# Side-chain changes in a minibinder against L-threonylcarbamoyladenylate synthase

The target was L-threonylcarbamoyladenylate synthase from Actinoplanes.

Target sequence: MTISPAGRASRPPAAGRAAPGPHGRLHLVMLYDCAAVADRDRGIAAAVEAAKSGELVVMPTDTVYGVGADAFTPHAITQLHHARGSDRRVPPPVLVGSRHTLDGLVYSLPRAARELADAFWPGALTIIVEHSPSLQWDLGDTGGVIAVRMPLHPVALEVLREVGPMAVTTANRLGSPSPLTAEEAREQLEYSVRVYLEAGPAADPWPSTVVDVTGDVPRVLRTGSIPVEKLRDVVPDLVEGQV

Starting binder sequence: MTQELPQQVAQQAKEIIEKKEISEEDVDRLYEIVREFLKENGLPVDEADVHRIVFLIIGYGPTYGIP

Modelled complex:
């Protein structure tokens, strides 16, 4: 029987590394390969526990890999910005595990936003909406708006259903390429993240399409995986932003 | 606030919002651009509106971190 200095599991984690924890105790920064069902279930449970404890998690999405924190844990949001090297005044996007969860974040959802979410969620659509003013979170200087998405990835959805809303950005340091695997994310973020969930290379490297629904007419800010033509099948008056 | 205003401000801030890396100094500059734009167009400089416009104009760029 062999016990590593990093402590011990009856089954070693897939590609885990021993590292000092933020509290001085030795623990593993864990990478779980979700290709095997047992490793996926164990990895999701670990990610949920980490997120609920205010630690960061990397997870796959149907676009690129994301790094996330519980949206309602302010110190985890600060850690997310530190890991990325981003300015805390720029709020991260929020991912949700169900359409119903969005209803808890938004006081009044515009009809166009509802129609777009109904048509494209779960999927590669991000909508910018006005959030409820009563929410007890600190995402930064939101000005009353958030970017929200329900991703189409079974691993991400399971984590999000268990944790609730998560602040999730692309899993790169600011200025570096968005990673297409959890291993690439780990090369950039290292010990900043407690759990990395690997689900192989992102199948579609295009990011989500971003639509602003806070004005009178929905406006595409970024054309990603969903082309404007498909959005207009649902909301014919939708316009493209021009910068 | 009109829905065209964030797009117009984004056009003035294009060089910043298209950067791969937005520094704290860049964020400071975005806030100044937004406030100046509001003043020059005879609009109130309300802090909630300023925050909202900054958020929206960053959304036109690749550095927003949206998966």
């Amino acid at each position: 029987m062999t016990i590593s200095p990093a402590g011990r599991a009856s089954r070693p984690p897939a590609a885990g590394r021993a590292a000092p924890g933020p509290h001085g105790r030795l623990h593993l920064v864990m990478l779980y390969d979700c290709a095997a069902v047992a490793d996926r279930d164990r990895g999701i449970a670990a990610a949920v526990e980490a997120a609920k404890s205010g630690e960061l998690v990397v997870m796959p999405t149907d676009t690129v890999y994301g790094v996330g924190a519980d949206a309602f844990t302010p110190h985890a949001i600060t850690q997310l910005h530190h890991a990325r090297g981003s300015d805390r005044r720029v709020p991260p996007p929020v991912l949700v595990g169900s359409r119903h969860t969005l209803d808890g974040l938004v006081y009044s959802l515009p009809r166009a936003a509802r129609e777009l979410a109904d048509a494209f969620w779960p999927g590669a659509l991000t909508i910018i909406v006005e959030h409820s003013p009563s929410l007890q979170w600190d995402l930064g200087d939101t000005g009353g708006v958030i970017a929200v998405r329900m991703p189409l990835h079974p691993v991400a959805l399971e984590v999000l259903r268990e944790v609730g809303p998560m602040a999730v950005t692309t899993a790169n340091r600011l200025g570096s390429p968005s990673p297409l695997t959890a291993e690439e994310a780990r090369e950039q973020l290292e010990y900043s993240v407690r759990v990395y969930l690997e689900a192989g290379p992102a199948a579609d490297p295009w990011p989500s399409t971003v639509v602003d629904v806070t004005g009178d007419v929905p406006r595409v800010l970024r054309t990603g995986s969903i082309p404007v033509e498909k959005l207009r099948d649902v909301v014919p008056d939708l316009v493209e932003g021009q910068v | 606030m009109t829905q065209e205003l964030p797009q117009q401000v984004a056009q003035q801030a294009k060089e910043i919002i298209e950067k791969k890396e937005i520094s704290e100094e860049d964020v400071d500059r975005l806030y100044e651009i937004v406030r100046e734009f509001l003043k020059e167009n005879g609009l109130p400089v309300d802090e909630a509106d300023v925050h909202r416009i900054v958020f929206l104009i960053i959304g036109y760029g690749p550095t927003y971190g949206i998966p």

All structures and binding effects described here came from computational prediction, and none was measured.

## The first helix and the loop after it

The first mutant had leucine in place of Glu4, a residue in the binder's first helix that formed a salt bridge with target Arg219. It was predicted to bind more weakly than the starting binder, which remained the working design. Leu4 only grazed the arginine, and binder Gln7, Ala10 and Gln11 each lost a contact with the target's C-terminal end. New contacts from binder Tyr60 and Thr63 did not compensate. The charge pair had probably helped hold the helix in position.

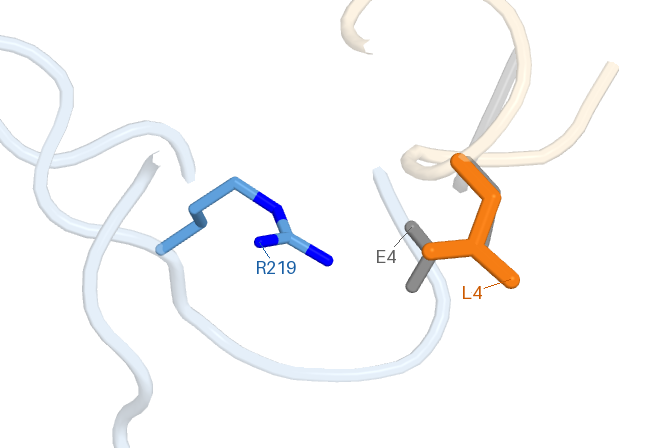
Leucine in place of Glu4 beside target Arg219, with the old side chain in gray, the new one in orange and target residues in blue. Dashes in these pictures mark polar contacts in a single prediction; the text goes by what most predictions agree on, which may be fewer bonds.

Next came tyrosine in place of Lys20, which sat in the loop after the first helix and only brushed target Gly175. The prediction made this a heavy loser for binding, and lysine stayed. The mutant could not be placed on the target with confidence, a result that such a faint original contact did not explain.

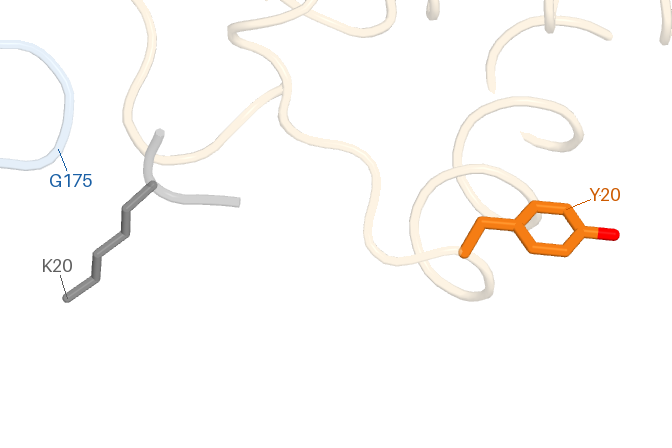
Tyrosine in place of Lys20, laid onto the working design's pose, with target Gly175.

## The third helix and the tail

Glutamate was tried in place of Ala48, a third-helix residue just within reach of target Gly143. Predicted affinity went up, and this mutant became the working design. Glu48 packed against Gly143 and hydrogen-bonded to the backbone of target Gly144, while binder Tyr64 gained contacts with target Asp87 and Leu174. A glycine-rich loop leaves its backbone accessible, which may have suited a longer, polar side chain.

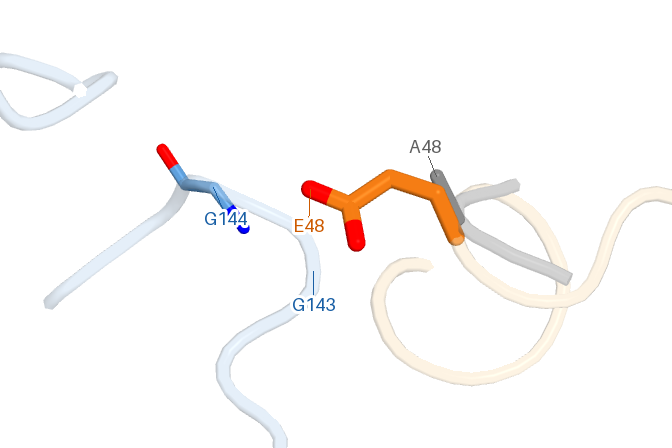
Glutamate in place of Ala48, with target Gly143 and Gly144.

In the binder's C-terminal tail, valine went in place of Tyr64, which packed against target Val90 and Leu174 and hydrogen-bonded to the backbone of Asp87. This variant was expected to bind much less tightly than the working design and was dropped. Val64 kept only the Val90 contact, and binder Phe55 lost touch with target Ala147. Valine probably lacked the reach to span two target loops as the aromatic ring had.

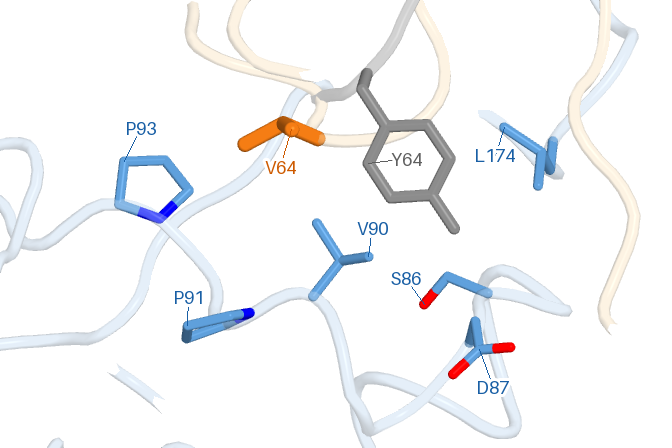
Valine in place of Tyr64, with nearby target residues including Asp87, Val90 and Leu174.

## The loop at position 20 and the third helix

Another mutant carried leucine in place of Lys20, which by now had no consistent contact with the target. It was predicted to bind far more weakly than the working design and was discarded. As with tyrosine, no reliable pose emerged. The contacts offered no explanation, though a charged, flexible residue may have helped the binder's own loop keep its shape.

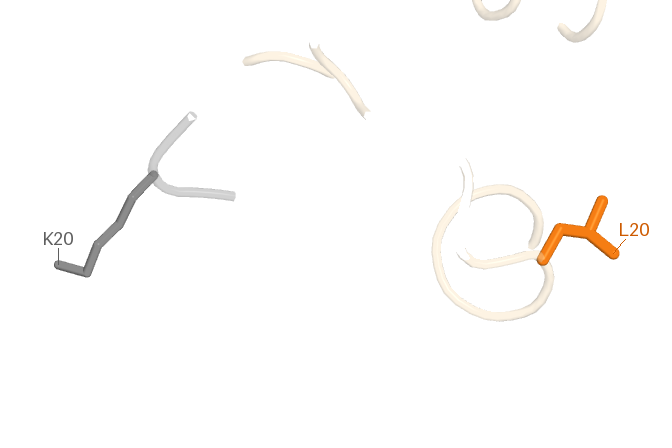
Leucine in place of Lys20, laid onto the working design's pose, with no target residue near enough to draw.

Methionine was then put in place of Arg52. This third-helix arginine formed a salt bridge with target Glu130, hydrogen-bonded to the backbone of Gly143 and packed against Val145. In predicted binding the change was a major loser, so arginine was kept. The complex could not be modelled with confidence. Methionine is long and flexible but has neither a charge nor a side-chain hydrogen-bond donor, suggesting that packing alone was insufficient here.

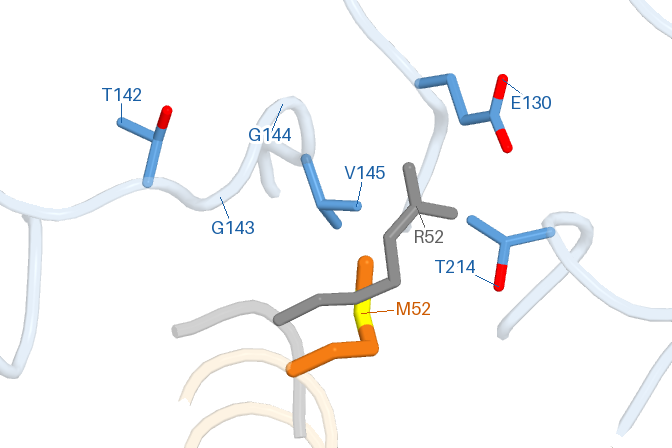
Methionine in place of Arg52, with surrounding target residues including Glu130, Gly143 and Val145.

Farther along that helix, leucine went in place of Ile58, which rested against target Val90. Computed affinity rose, and Leu58 joined Glu48 in the working design. Leucine touched the same valine, and binder Tyr64 actually lost its hydrogen bond to target Asp87, so the contacts did not account for the gain. Leucine branches farther from the backbone and generally suits helices better than isoleucine, which may have helped.

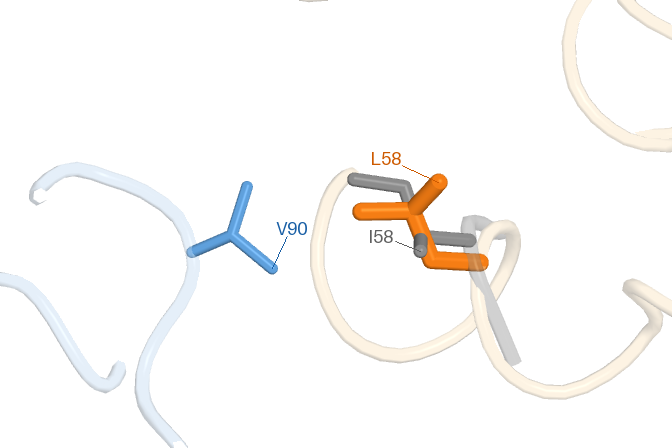
Leucine in place of Ile58, against target Val90.

## The first and third helices along the target's strands

Threonine was tested in place of Glu4, the salt-bridge partner of target Arg219. This variant was expected to bind less tightly than the working design and was set aside. Thr4 packed against the arginine, but binder Gln3 lost its hold on target Val217, and binder Gln11 its hydrogen bond to target Gln242. With both a greasy and a polar neutral replacement falling short, the negative charge was probably what mattered.

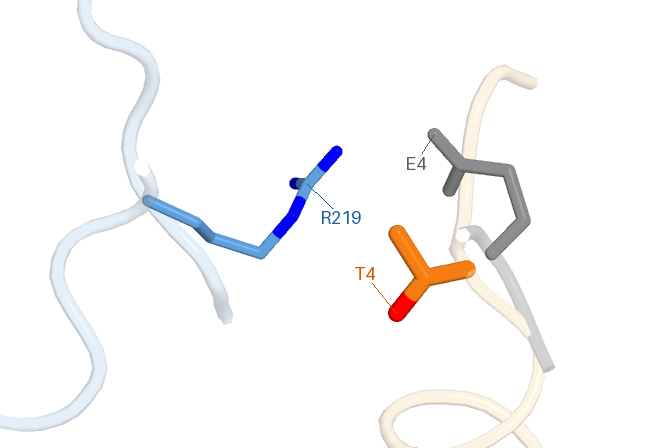
Threonine in place of Glu4, beside target Arg219.

The next mutant had valine in place of Leu56, a third-helix residue that packed against target Ile128. It was predicted to bind more weakly than the working design, so leucine stayed. Val56 only skimmed target Ile128, Asp212 and Leu221, and binder Gln3 shifted from target Val217 to Asp216. One carbon shorter, valine seemed unable to fill the space above the strands.

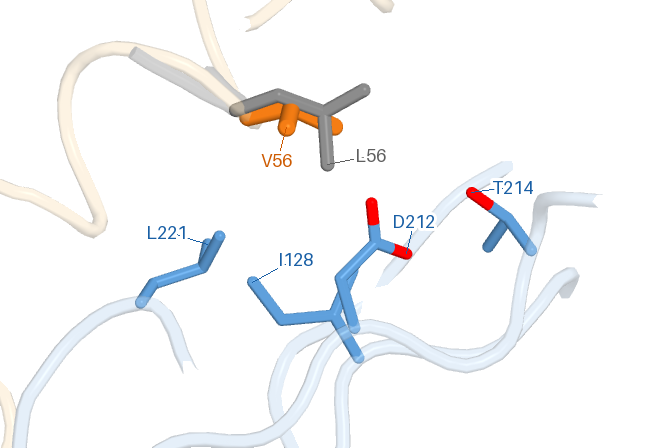
Valine in place of Leu56, with target Ile128, Asp212, Thr214 and Leu221.

Tyrosine was tried in place of Arg52, which linked target Glu130, Gly143 and Val145. The modelling marked it a clear loser for binding, by a wide margin, and it was not kept. Tyr52 still packed against Val145 and found a hydrogen bond to target Thr214, but the Glu130 salt bridge and the Gly143 bond were gone. Together with the methionine result, this suggested that the site needed arginine's charged, hydrogen-bonding tip.

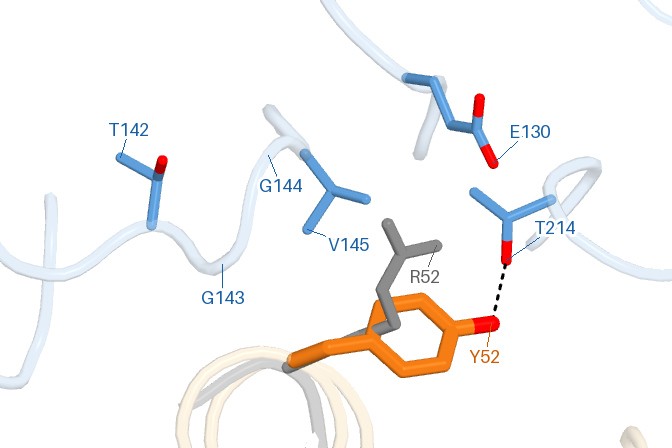
Tyrosine in place of Arg52, with target residues including Glu130, Gly143, Val145 and Thr214.

At the end of the third helix, phenylalanine went in place of Tyr60, whose ring lay against target Leu221, Gly241 and Val243. Predicted affinity went down, and tyrosine was retained. Phe60 kept all three contacts, while binder Ile17 gained one with Val243 and binder Gln11 lost its hydrogen bond to target Gln242. The missing hydroxyl had shown no bond to the target, so any role it played was probably indirect.

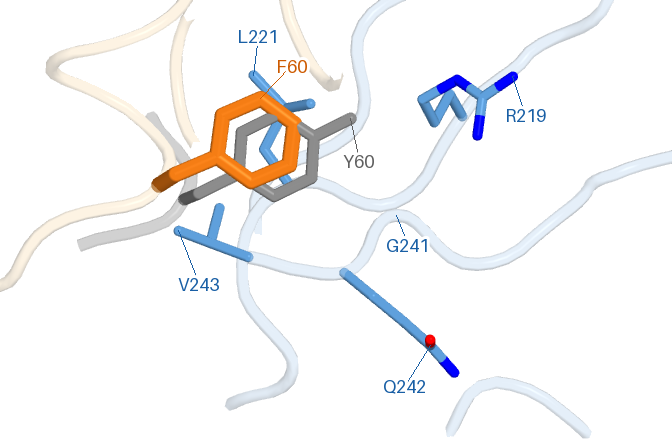
Phenylalanine in place of Tyr60, with target residues including Leu221, Gly241 and Val243.

One position earlier, phenylalanine was put in place of Gly59, which made only glancing contact with target Leu221 and Arg222. This variant was expected to bind about as tightly as the working design, which kept its glycine. The ring packed against target Ile128, Ala147, Val210 and Leu221. However, binder Phe55 lost target Ile128, binder Gly65 its backbone bond to target Thr170, and binder Ile66 its contact with target Pro93. Filling this hydrophobic space apparently cost the neighbors about as much as it gained.

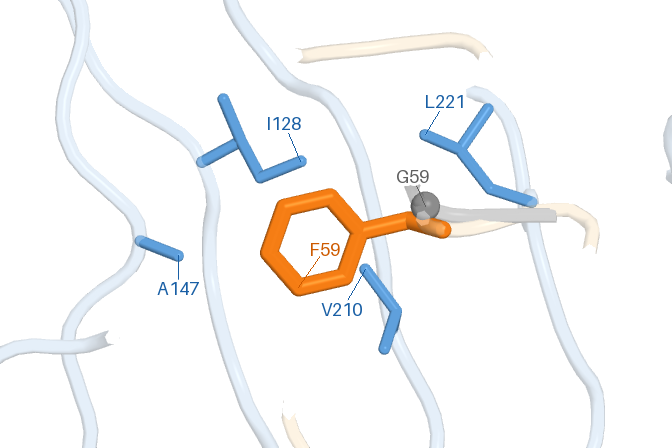
Phenylalanine in place of Gly59, among target Ile128, Ala147, Val210 and Leu221.

Back in the first helix, glycine was tried in place of Lys14, which packed against target Val243 and hydrogen-bonded to its backbone. The mutant was predicted to bind far more weakly than the working design and went no further. Gly14 made no lasting contact, and binder Gln7 let go of target Gln242. The change probably both removed a grip on the target's C-terminus and loosened the helix, since glycine is a poor helix former.

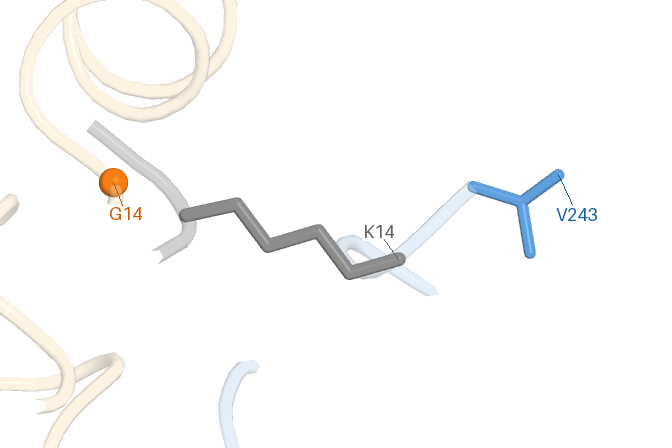
Glycine in place of Lys14, beside target Val243.

## The tail and the contact with target Val90

At the binder's C-terminus, isoleucine went in place of Pro67, which packed against target Val168 and Thr169 and made backbone hydrogen bonds to Arg149 and Ser208. The prediction made this a winner for binding, and Ile67 entered the working design. It kept the Arg149 bond and the Thr169 contact and reached target Leu95. The tail also resettled: binder Gly65 bonded to target Ser208 instead of Thr170, and binder Tyr64 moved from target Val90 to Ala147. A larger hydrophobic side chain on a freer backbone probably fitted this site better.

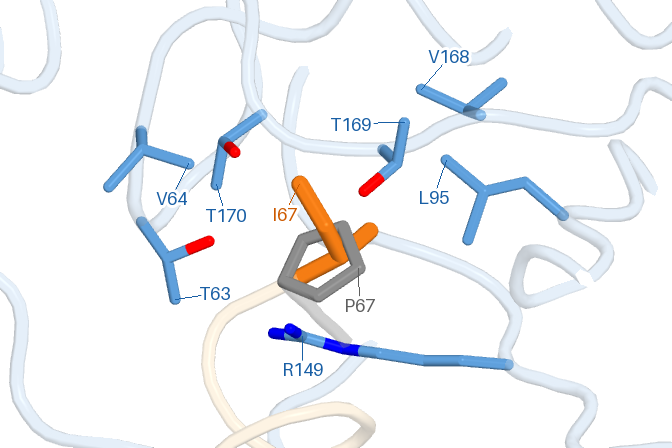
Isoleucine in place of Pro67, with target residues including Leu95, Arg149, Val168 and Thr169.

Alanine was then tested in place of Leu58, the third-helix residue packed against target Val90. Computed affinity fell sharply, and leucine was kept. Ala58 hardly reached the valine, binder Glu21 lost target Leu174, and the tail traded several contacts. Alanine also favors helices, so the loss most likely reflected missing hydrophobic bulk, which both isoleucine and leucine had supplied.

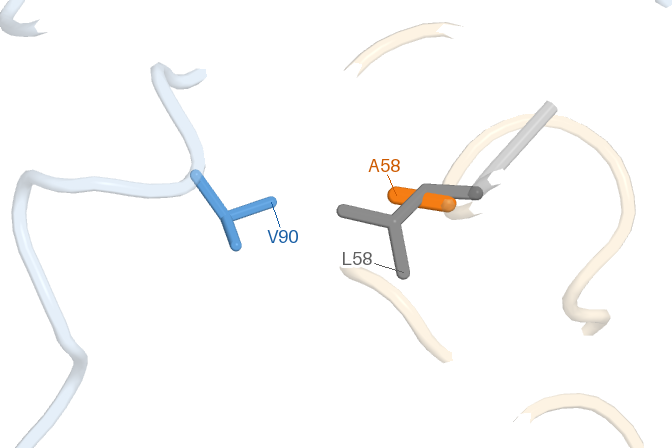
Alanine in place of Leu58, near target Val90.

In the tail, phenylalanine was put in place of Gly65, whose backbone hydrogen-bonded to target Ser208 and Arg222. This variant was expected to bind about as tightly as the working design and was not adopted. Phe65 still bonded to both residues and packed against target Pro93 and Ala147, while binder Tyr64 moved from Ala147 back to target Val90. The new ring seemed largely to take over a surface that tyrosine had already covered.

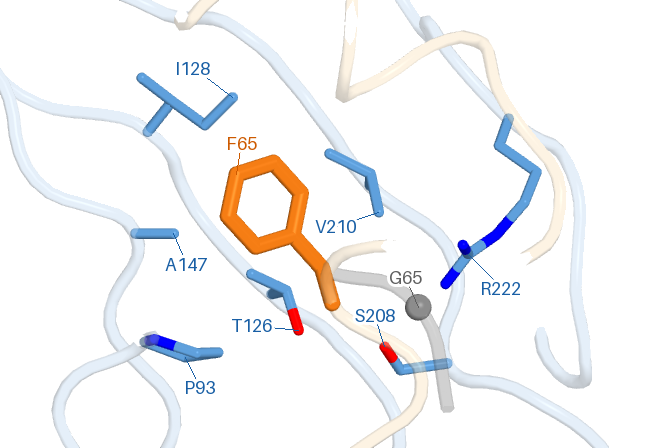
Phenylalanine in place of Gly65, with target residues including Pro93, Ala147, Ser208 and Arg222.

## What the target wants from a binder

The best design combined glutamate in place of Ala48, leucine in place of Ile58 and isoleucine in place of Pro67. It was predicted to bind far better than the starting binder, with a confidently modelled interface.

Final binder sequence: MTQELPQQVAQQAKEIIEKKEISEEDVDRLYEIVREFLKENGLPVDEEDVHRIVFLILGYGPTYGII

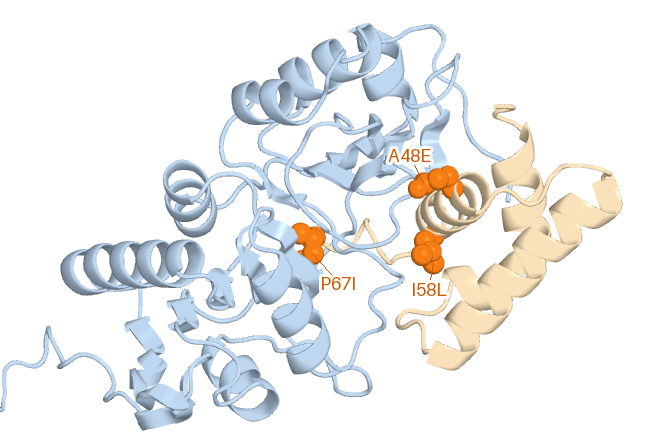
The whole final complex, with the target in pale blue, the binder in pale orange and the side chains that differ from the start as orange spheres.

The predictions favored a hydrophobic third helix flanked by charge pairs. Binder Phe55, never itself changed, lay across target Pro91, Ile128 and Val145 to Ala147. Around it, leucine was preferred at 56 against target Ile128 and at 58 against target Val90, and tyrosine at 60 against target Leu221 and Val243. The favored charges were binder Arg52 for target Glu130 and binder Glu4 for target Arg219, with binder Lys14 holding the target's C-terminus. Glutamate was also preferred at 48, although its contacts with the target's glycine loop were not evident in the final model.

In the binder's tail, the predictions favored the large ring of Tyr64, backbone hydrogen bonds from positions 65 and 67, and an isoleucine at 67 that reached target Leu95. They argued against neutralizing either tested salt bridge, shrinking the side chains at 14, 56, 58 or 64, and placing hydrophobic residues at 20. Phenylalanine at 59 or 65 brought no predicted gain, probably because new packing counted for little when it displaced a neighbor's.